# Side-chain swaps in a minibinder against a Bacteroidota cell wall assembly protein

The target is a cell wall assembly protein from Bacteroidota, and the sequence used may be one domain of it.

Target sequence: MKKILKKISETAIKQAEFTFTNGQIESAWLGNLPASSDEIKRLEERLDIVLPKDYKLFLSITNGFSTPNENIEPSFEPTDSVGFLKDIDPHLIEIWISNDELLDVAIKLARSIVVGGRNEEQYFLLVPPLSENGDWEYWKFASWIPGADPYEGMENYFINALDFLKSA

Starting minibinder, 76 residues: MKINDEELEELIKEINEVVEEAEKMDKDKGHLYIKNKLDELLADVELTDEQAEKLKESLKSPKHQQPIATYLYARR

A model of the two together, with the target as the first chain:
């Protein structure tokens, strides 16, 4: 995961259409300092949930990340800004509940955790499983995507974001 | 800018064409195409709640109704 985030950072900084701070340019890094184990533990306690291992690996590499191409890619939140979608944007859930054909999406939105895109036009969501042995879902979610745009995990998302960044 | 019924019908037609064209594209290109076209078509447009509901209900692709409704709400 860390190598992909470094490649994203280095690739984006070379492109003229993006603007970065002097610190980001000098370090060639769009991330932050790692989250401490205490910060990750406090996040899990505040949400009353055990977060998936690959998301916690991401936090242990960087406490947030400024994903390039903010027009379509969500930036990832530091631990203090992570929260449930139902608390951050309840009206979004109301819009989706109104369509019976997409009720399965609306139910998952109502359980989802915003880990990216707070105050942006696109979210990155973690959807907890219904059972302890179920799989976590990883969704890019925006008003120009029909339903959810699912990923297998955090690294899978960042590989896709790097590939799209290189093709731009 | 407020629009009349004829302008609303043309907007509905254009959005339906945008969605149809995006469905022919690779996923990420299609998503970007829809975003850019919605930003362009709706940049100067002010819809009433009734017009926004009619636009949503008139989409040929039911799976885009909730996304488009979300877009319209976020821009108010």
């Amino acid at each position: 995961m860390k190598k992909i985030l470094k490649k994203i950072s280095e690739t984006a900084i070379k492109q003229a259409e993006f603007t970065f701070t002097n610190g980001q340019i000098e370090s060639a890094w769009l991330g932050n300092l790692p989250a401490s184990s205490d910060e990750i533990k406090r996040l899990e306690e505040r949400l009353d949930i055990v977060l998936p291992k690959d998301y916690k690996l991401f936090l242990s590499i960087t406490n947030g990340f400024s994903t390039p191409n903010e027009n379509i890619e969500p930036s990832f939140e530091p631990t203090d800004s992570v929260g449930f979608l139902k608390d951050i944007d309840p009206h979004l859930i109301e819009i989706w509940i109104s369509n019976d054909e997409l009720l399965d999406v609306a139910i998952k939105l109502a359980r989802s955790i915003v880990v990216g895109g707070r105050n942006e036009e696109q979210y990155f969501l973690l959807v907890p499983p219904l059972s302890e042995n179920g799989d976590w879902e990883y969704w890019k979610f925006a008003s120009w995507i029909p339903g959810a745009d699912p990923y297998e995990g955090m690294e899978n998302y960042f590989i896709n974001a790097l590939d799209f960044l290189k093709s731009a | 800018m407020k629009i009349n019924d004829e302008e609303l019908e043309e907007l509905i037609k254009e959005i339906n064409e945008v969605v149809e064209e995006a469905e022919k594209m690779d996923k990420d290109k299609g998503h970007l195409y829809i975003k850019n076209k919605l930003d362009e078509l709706l940049a100067d447009v002010e819809l009433t709640d009734e017009q926004a509901e009619k636009l949503k209900e008139s989409l040929k692709s039911p799976k885009h109704q909730q996304p488009i409704a979300t877009y319209l709400y976020a821009r108010r």

The site centers on a target loop that presents S143 and the largely nonpolar W144, I145 and P146. Target helices contribute L92, I95, W96 and F164, while loop residues N71, E121 and D149 add polar and acidic groups. The binder meets this surface with helices 2 and 4. All structures and outcomes here are computed, and none has been measured in a laboratory.

1. The binder carrying I34R is predicted to outperform the starting design. In helix 2, I34 rests against target W144. Arginine keeps that contact and adds a hydrogen bond to the W144 backbone, so the gain probably comes from pairing a nonpolar stem with a polar tip. This variant becomes the current lead.

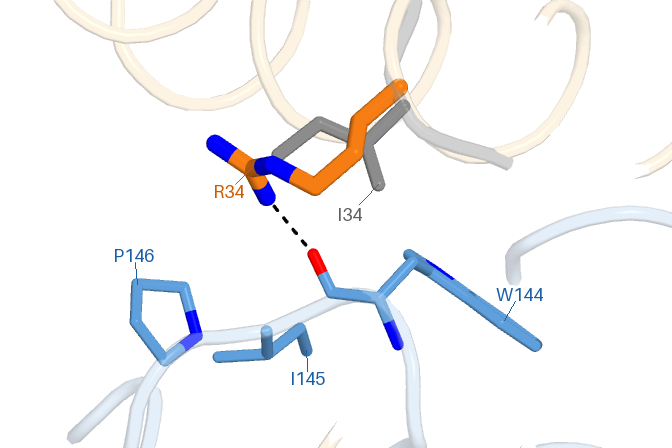
I34R beside target W144, I145 and P146, with the old side chain in gray, the new one in orange and target residues in blue. The close-ups each come from a single predicted structure, whose polar contacts are dashed; the text goes by what most predictions agree on, which may be fewer bonds.

2. The model estimates that D28Y diminishes binding. D28, in helix 2, touches target F164 and lies near the like charge of target D149. Tyrosine removes that repulsion, but the variant cannot be placed reliably on the target. The ring may be too bulky here, and D28 stays.

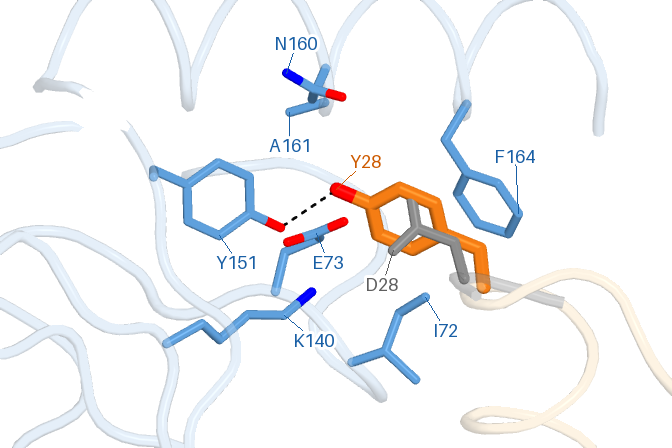
D28Y with nearby target residues, including Y151, N160 and F164.

3. K35Y seems to hurt predicted binding severely. K35, also in helix 2, hydrogen-bonds to target N71, lies against target W144 and forms a salt bridge with target E121. The variant yields no dependable complex, but a rigid, neutral ring plausibly cannot stand in for the flexible, charged lysine. The swap is dropped.

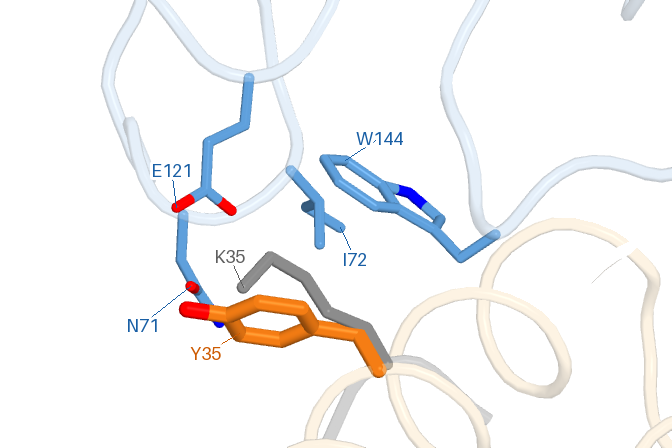
K35Y laid onto the earlier design's pose, with target N71, I72, E121 and W144.

4. With K29A, the binder underperforms the current lead in predicted binding. K29 in helix 2 only grazes target F164, and the variant's placement is uncertain, so the contacts do not explain the loss. K29 is retained.

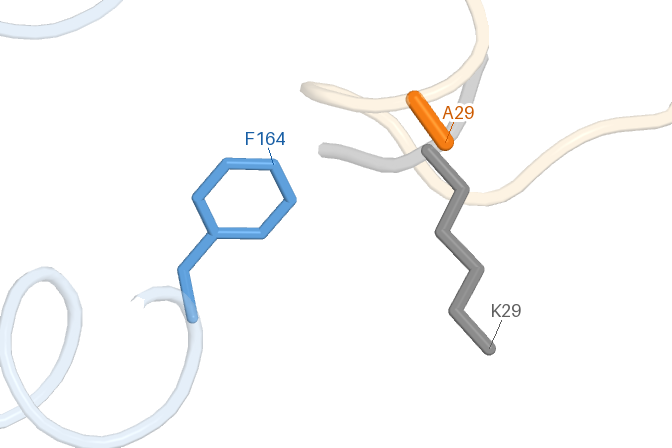
K29A next to target F164.

5. By the model's estimate, N36F greatly weakens binding. N36 in helix 2 makes a hydrogen bond to target N71, which a phenylalanine side chain cannot form. Losing it is a likely cause, although no trustworthy structure of the variant confirms this. The current lead is unchanged.

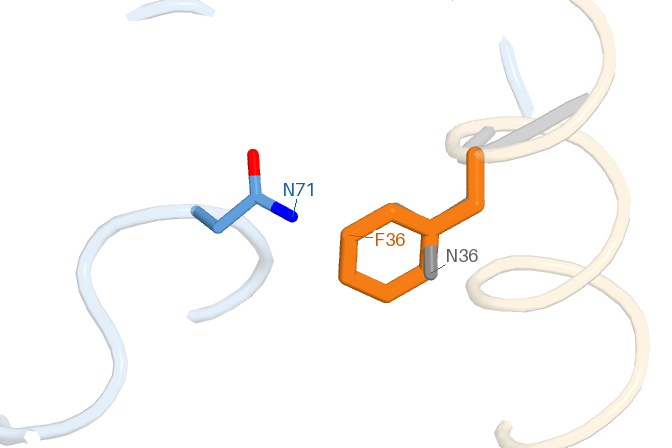
N36F overlaid on the earlier design's pose, beside target N71.

6. H31R appears to hurt modelled binding. H31 in helix 2 sits against target I145 and D149. Arginine might seem a natural partner for that aspartate, yet the prediction settles on no clear binding arrangement. The longer side chain may fit poorly, and the swap is set aside.

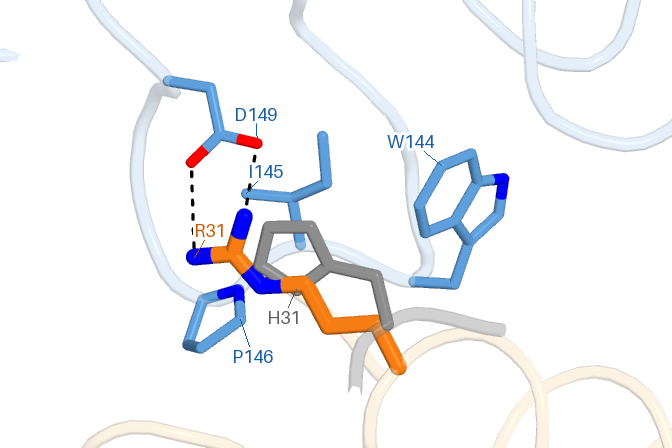
H31R with target W144, I145, P146 and D149.

7. The binder carrying R34V, Q66W and Y73N is predicted to fall far below the current lead. Valine cannot make the hydrogen bond from R34 to target W144. In helix 4, Q66 nestles among target I95, W96 and L102 and hydrogen-bonds to target S98 and N99, while Y73 covers target H91 and I95. All these contacts are put at risk, but the new complex is uncertain and no single swap can be blamed. None is kept.

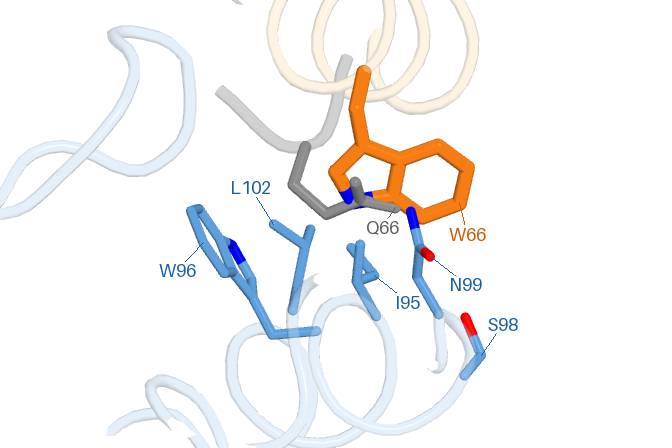
Q66W among target I95, W96, S98, N99 and L102.

8. The model estimates that P67M boosts binding greatly. P67 in helix 4 touches target W96 and S143, whereas methionine lies along target W144, I145 and P146. Its flexible, nonpolar chain probably molds to this hydrophobic loop, and replacing proline may also benefit the helix. Elsewhere, binder R34 gains contact with target P146 and binder P62 with target E101 and L102, while binder Q66 loses its packing against target I95. The variant becomes the current lead.

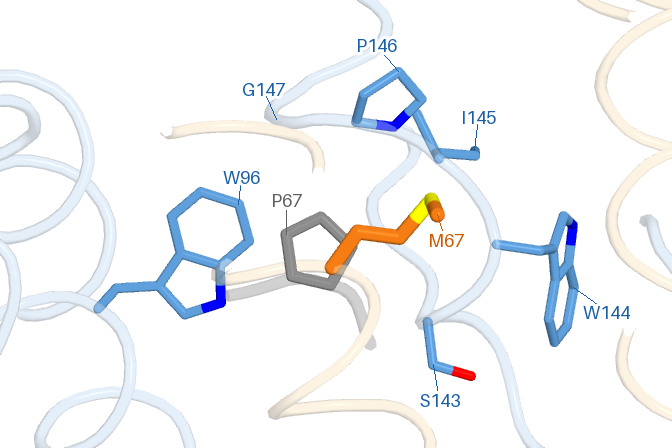
P67M with target W96 and the target loop from S143 to G147.

9. Y73M seems neutral for predicted binding. Y73 contacts target H91 and I95, and methionine keeps only I95. This suggests that the ring's contact with H91 adds little at this stage. The current lead keeps Y73.

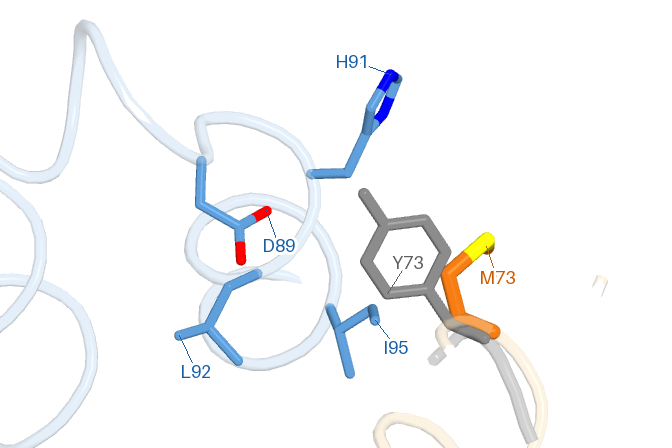
Y73M near target D89, H91, L92 and I95.

10. With M67Y, the binder is expected to underperform the current lead by a wide margin. Tyrosine touches the same target residues as methionine, W144, I145 and P146, so the contacts alone do not explain the drop. A stiff ring may follow the loop's shape less well. M67 stays.

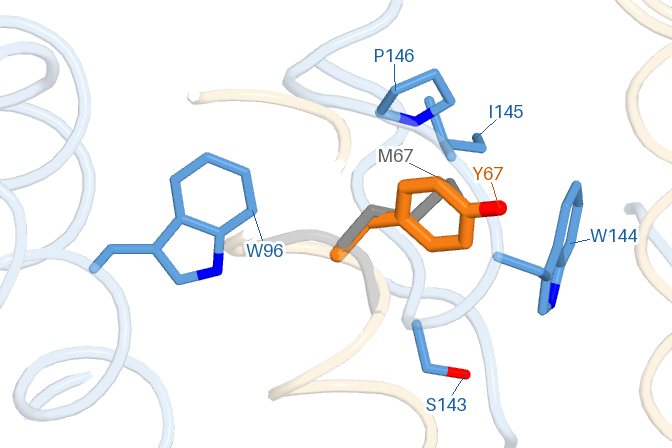
M67Y beside target W96, S143, W144, I145 and P146.

11. The calculation indicates that D28N leaves binding about the same. Asparagine preserves the contact with target F164, removes the negative charge near target D149 and hydrogen-bonds to target N160. These changes look favorable but bring no clear gain, and the swap is not adopted in this step.

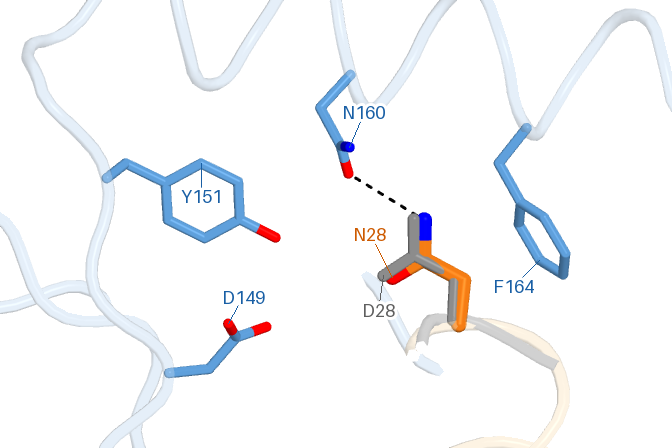
D28N with target D149, Y151, N160 and F164.

12. K63F appears to make little difference to computed binding. At this helix 4 position, both side chains lie against target L102, P146 and G147. Lysine presumably contributes through its hydrocarbon stem, which a ring can replace. K63 remains.

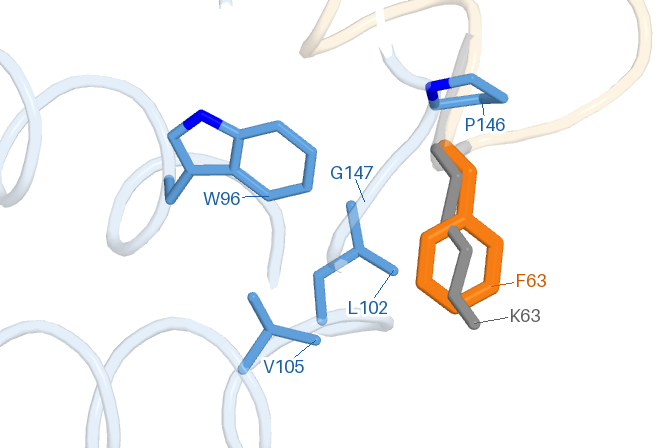
K63F with surrounding target residues, including L102, P146 and G147.

13. The binder carrying K27Y, K35F and K63Y is predicted to underperform the current lead. Y27 in helix 2 still touches target D149 but loses the salt bridge to it. F35 keeps target N71 and W144 and adds target I72, but gives up the salt bridge to target E121. Y63 keeps the lysine's contacts. The lost charge pairs are a plausible cause, though the effects cannot be separated. All three lysines stay.

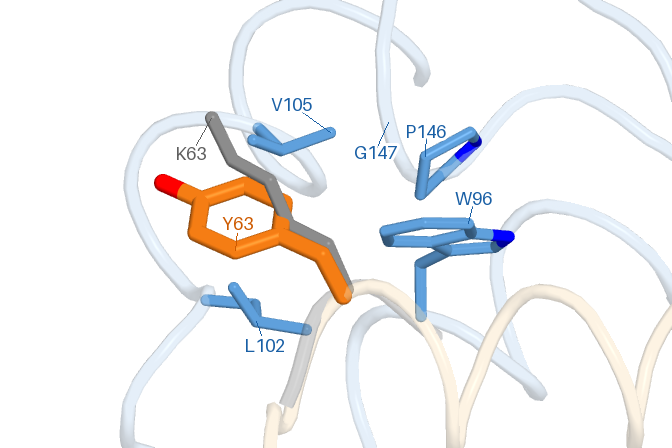
K63Y near target W96, L102, V105, P146 and G147.

14. The model estimates that D28N, H31E and Y71F together boost binding. N28 again hydrogen-bonds to target N160, and F71 in helix 4 touches target S143 as tyrosine does. E31 trades the histidine's hydrogen bond to target D149 for a salt bridge with target K140 and a hydrogen bond to target W144. It lies against target W144 and I145, though near the like charge of D149. Binder Y73 now reaches target D89, and binder A74 and R75 meet target E121, which loses its salt bridge to binder K35. E31 changes the most, and N28 may ease the crowding of negative charge, but the credit belongs to the set. All three swaps enter the current lead.

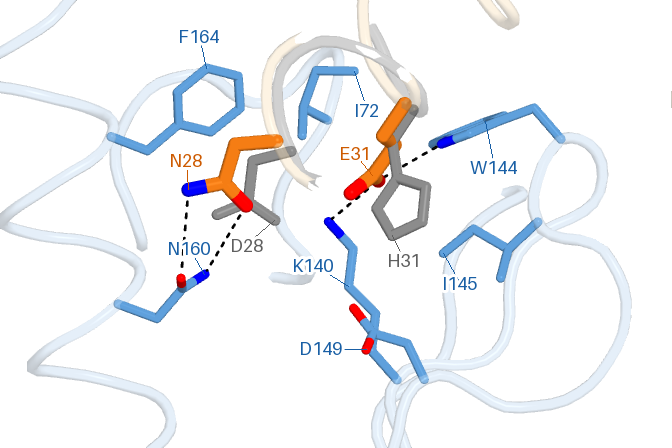
H31E and D28N with target residues including K140, W144, I145, D149, N160 and F164.

15. K35E seems to hurt predicted binding. Glutamate keeps the lysine's contacts with target I72 and W144 but loses target N71, and binder Y73 no longer rests against target D89. Lysine's reach probably matters even without its salt bridge, and a negative charge may be unwelcome near target E121. The swap is dropped.

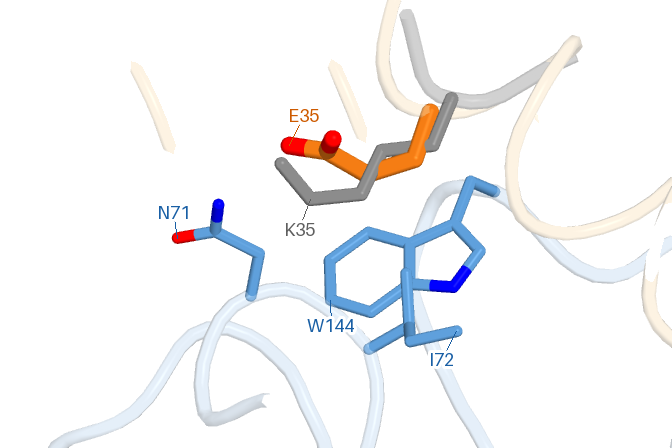
K35E beside target N71, I72 and W144.

16. With N28M, K35E and R75V, the binder falls far short of the current lead in predicted binding, and its position on the target is unresolved. Methionine lacks the amide that bonds to target N160, and valine cannot replace the salt bridge from R75, in helix 4, to target E121. K35E alone costs less, so one or both of the other swaps probably add to the loss. None is carried forward.

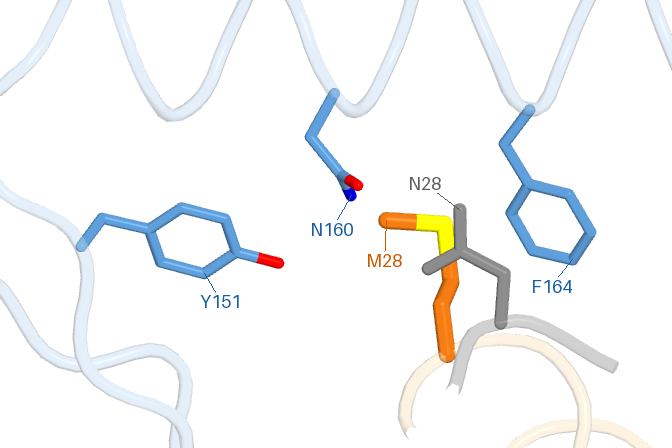
N28M laid onto the earlier design's pose, with target Y151, N160 and F164.

The best design overall is that of step 14, which carries D28N, H31E, I34R, P67M and Y71F. It is predicted to bind far better than the start, and its interface is modelled with confidence.

Final sequence: MKINDEELEELIKEINEVVEEAEKMDKNKGELYRKNKLDELLADVELTDEQAEKLKESLKSPKHQQMIATFLYARR

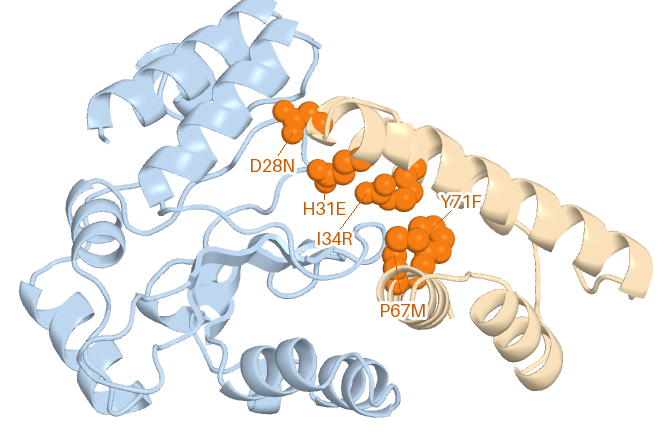
The whole final complex, with the target in pale blue, the binder in pale orange and the side chains that differ from the start as orange spheres.

The predictions favor a binder that grips the target loop from S143 to P146 with both helices. The clearest preferences are a flexible, nonpolar methionine at binder position 67 and an arginine at 34 that reaches the backbone of target W144. Binder E31, paired with target K140, is favored in combination with N28 and F71. Around this core, the predictions favor keeping binder K35 and N36 by target N71, and also K29, for reasons the contacts leave open. Positive charges at binder positions 27 and 75 and a hydrogen-bonding glutamine at 66 look useful, though that evidence comes only from combined swaps. Positions 63 and 73 are more forgiving, accepting phenylalanine and methionine respectively. The predictions argue against aromatic rings at binder positions 28, 35, 36 and 67, arginine at 31 and a negative charge at 35.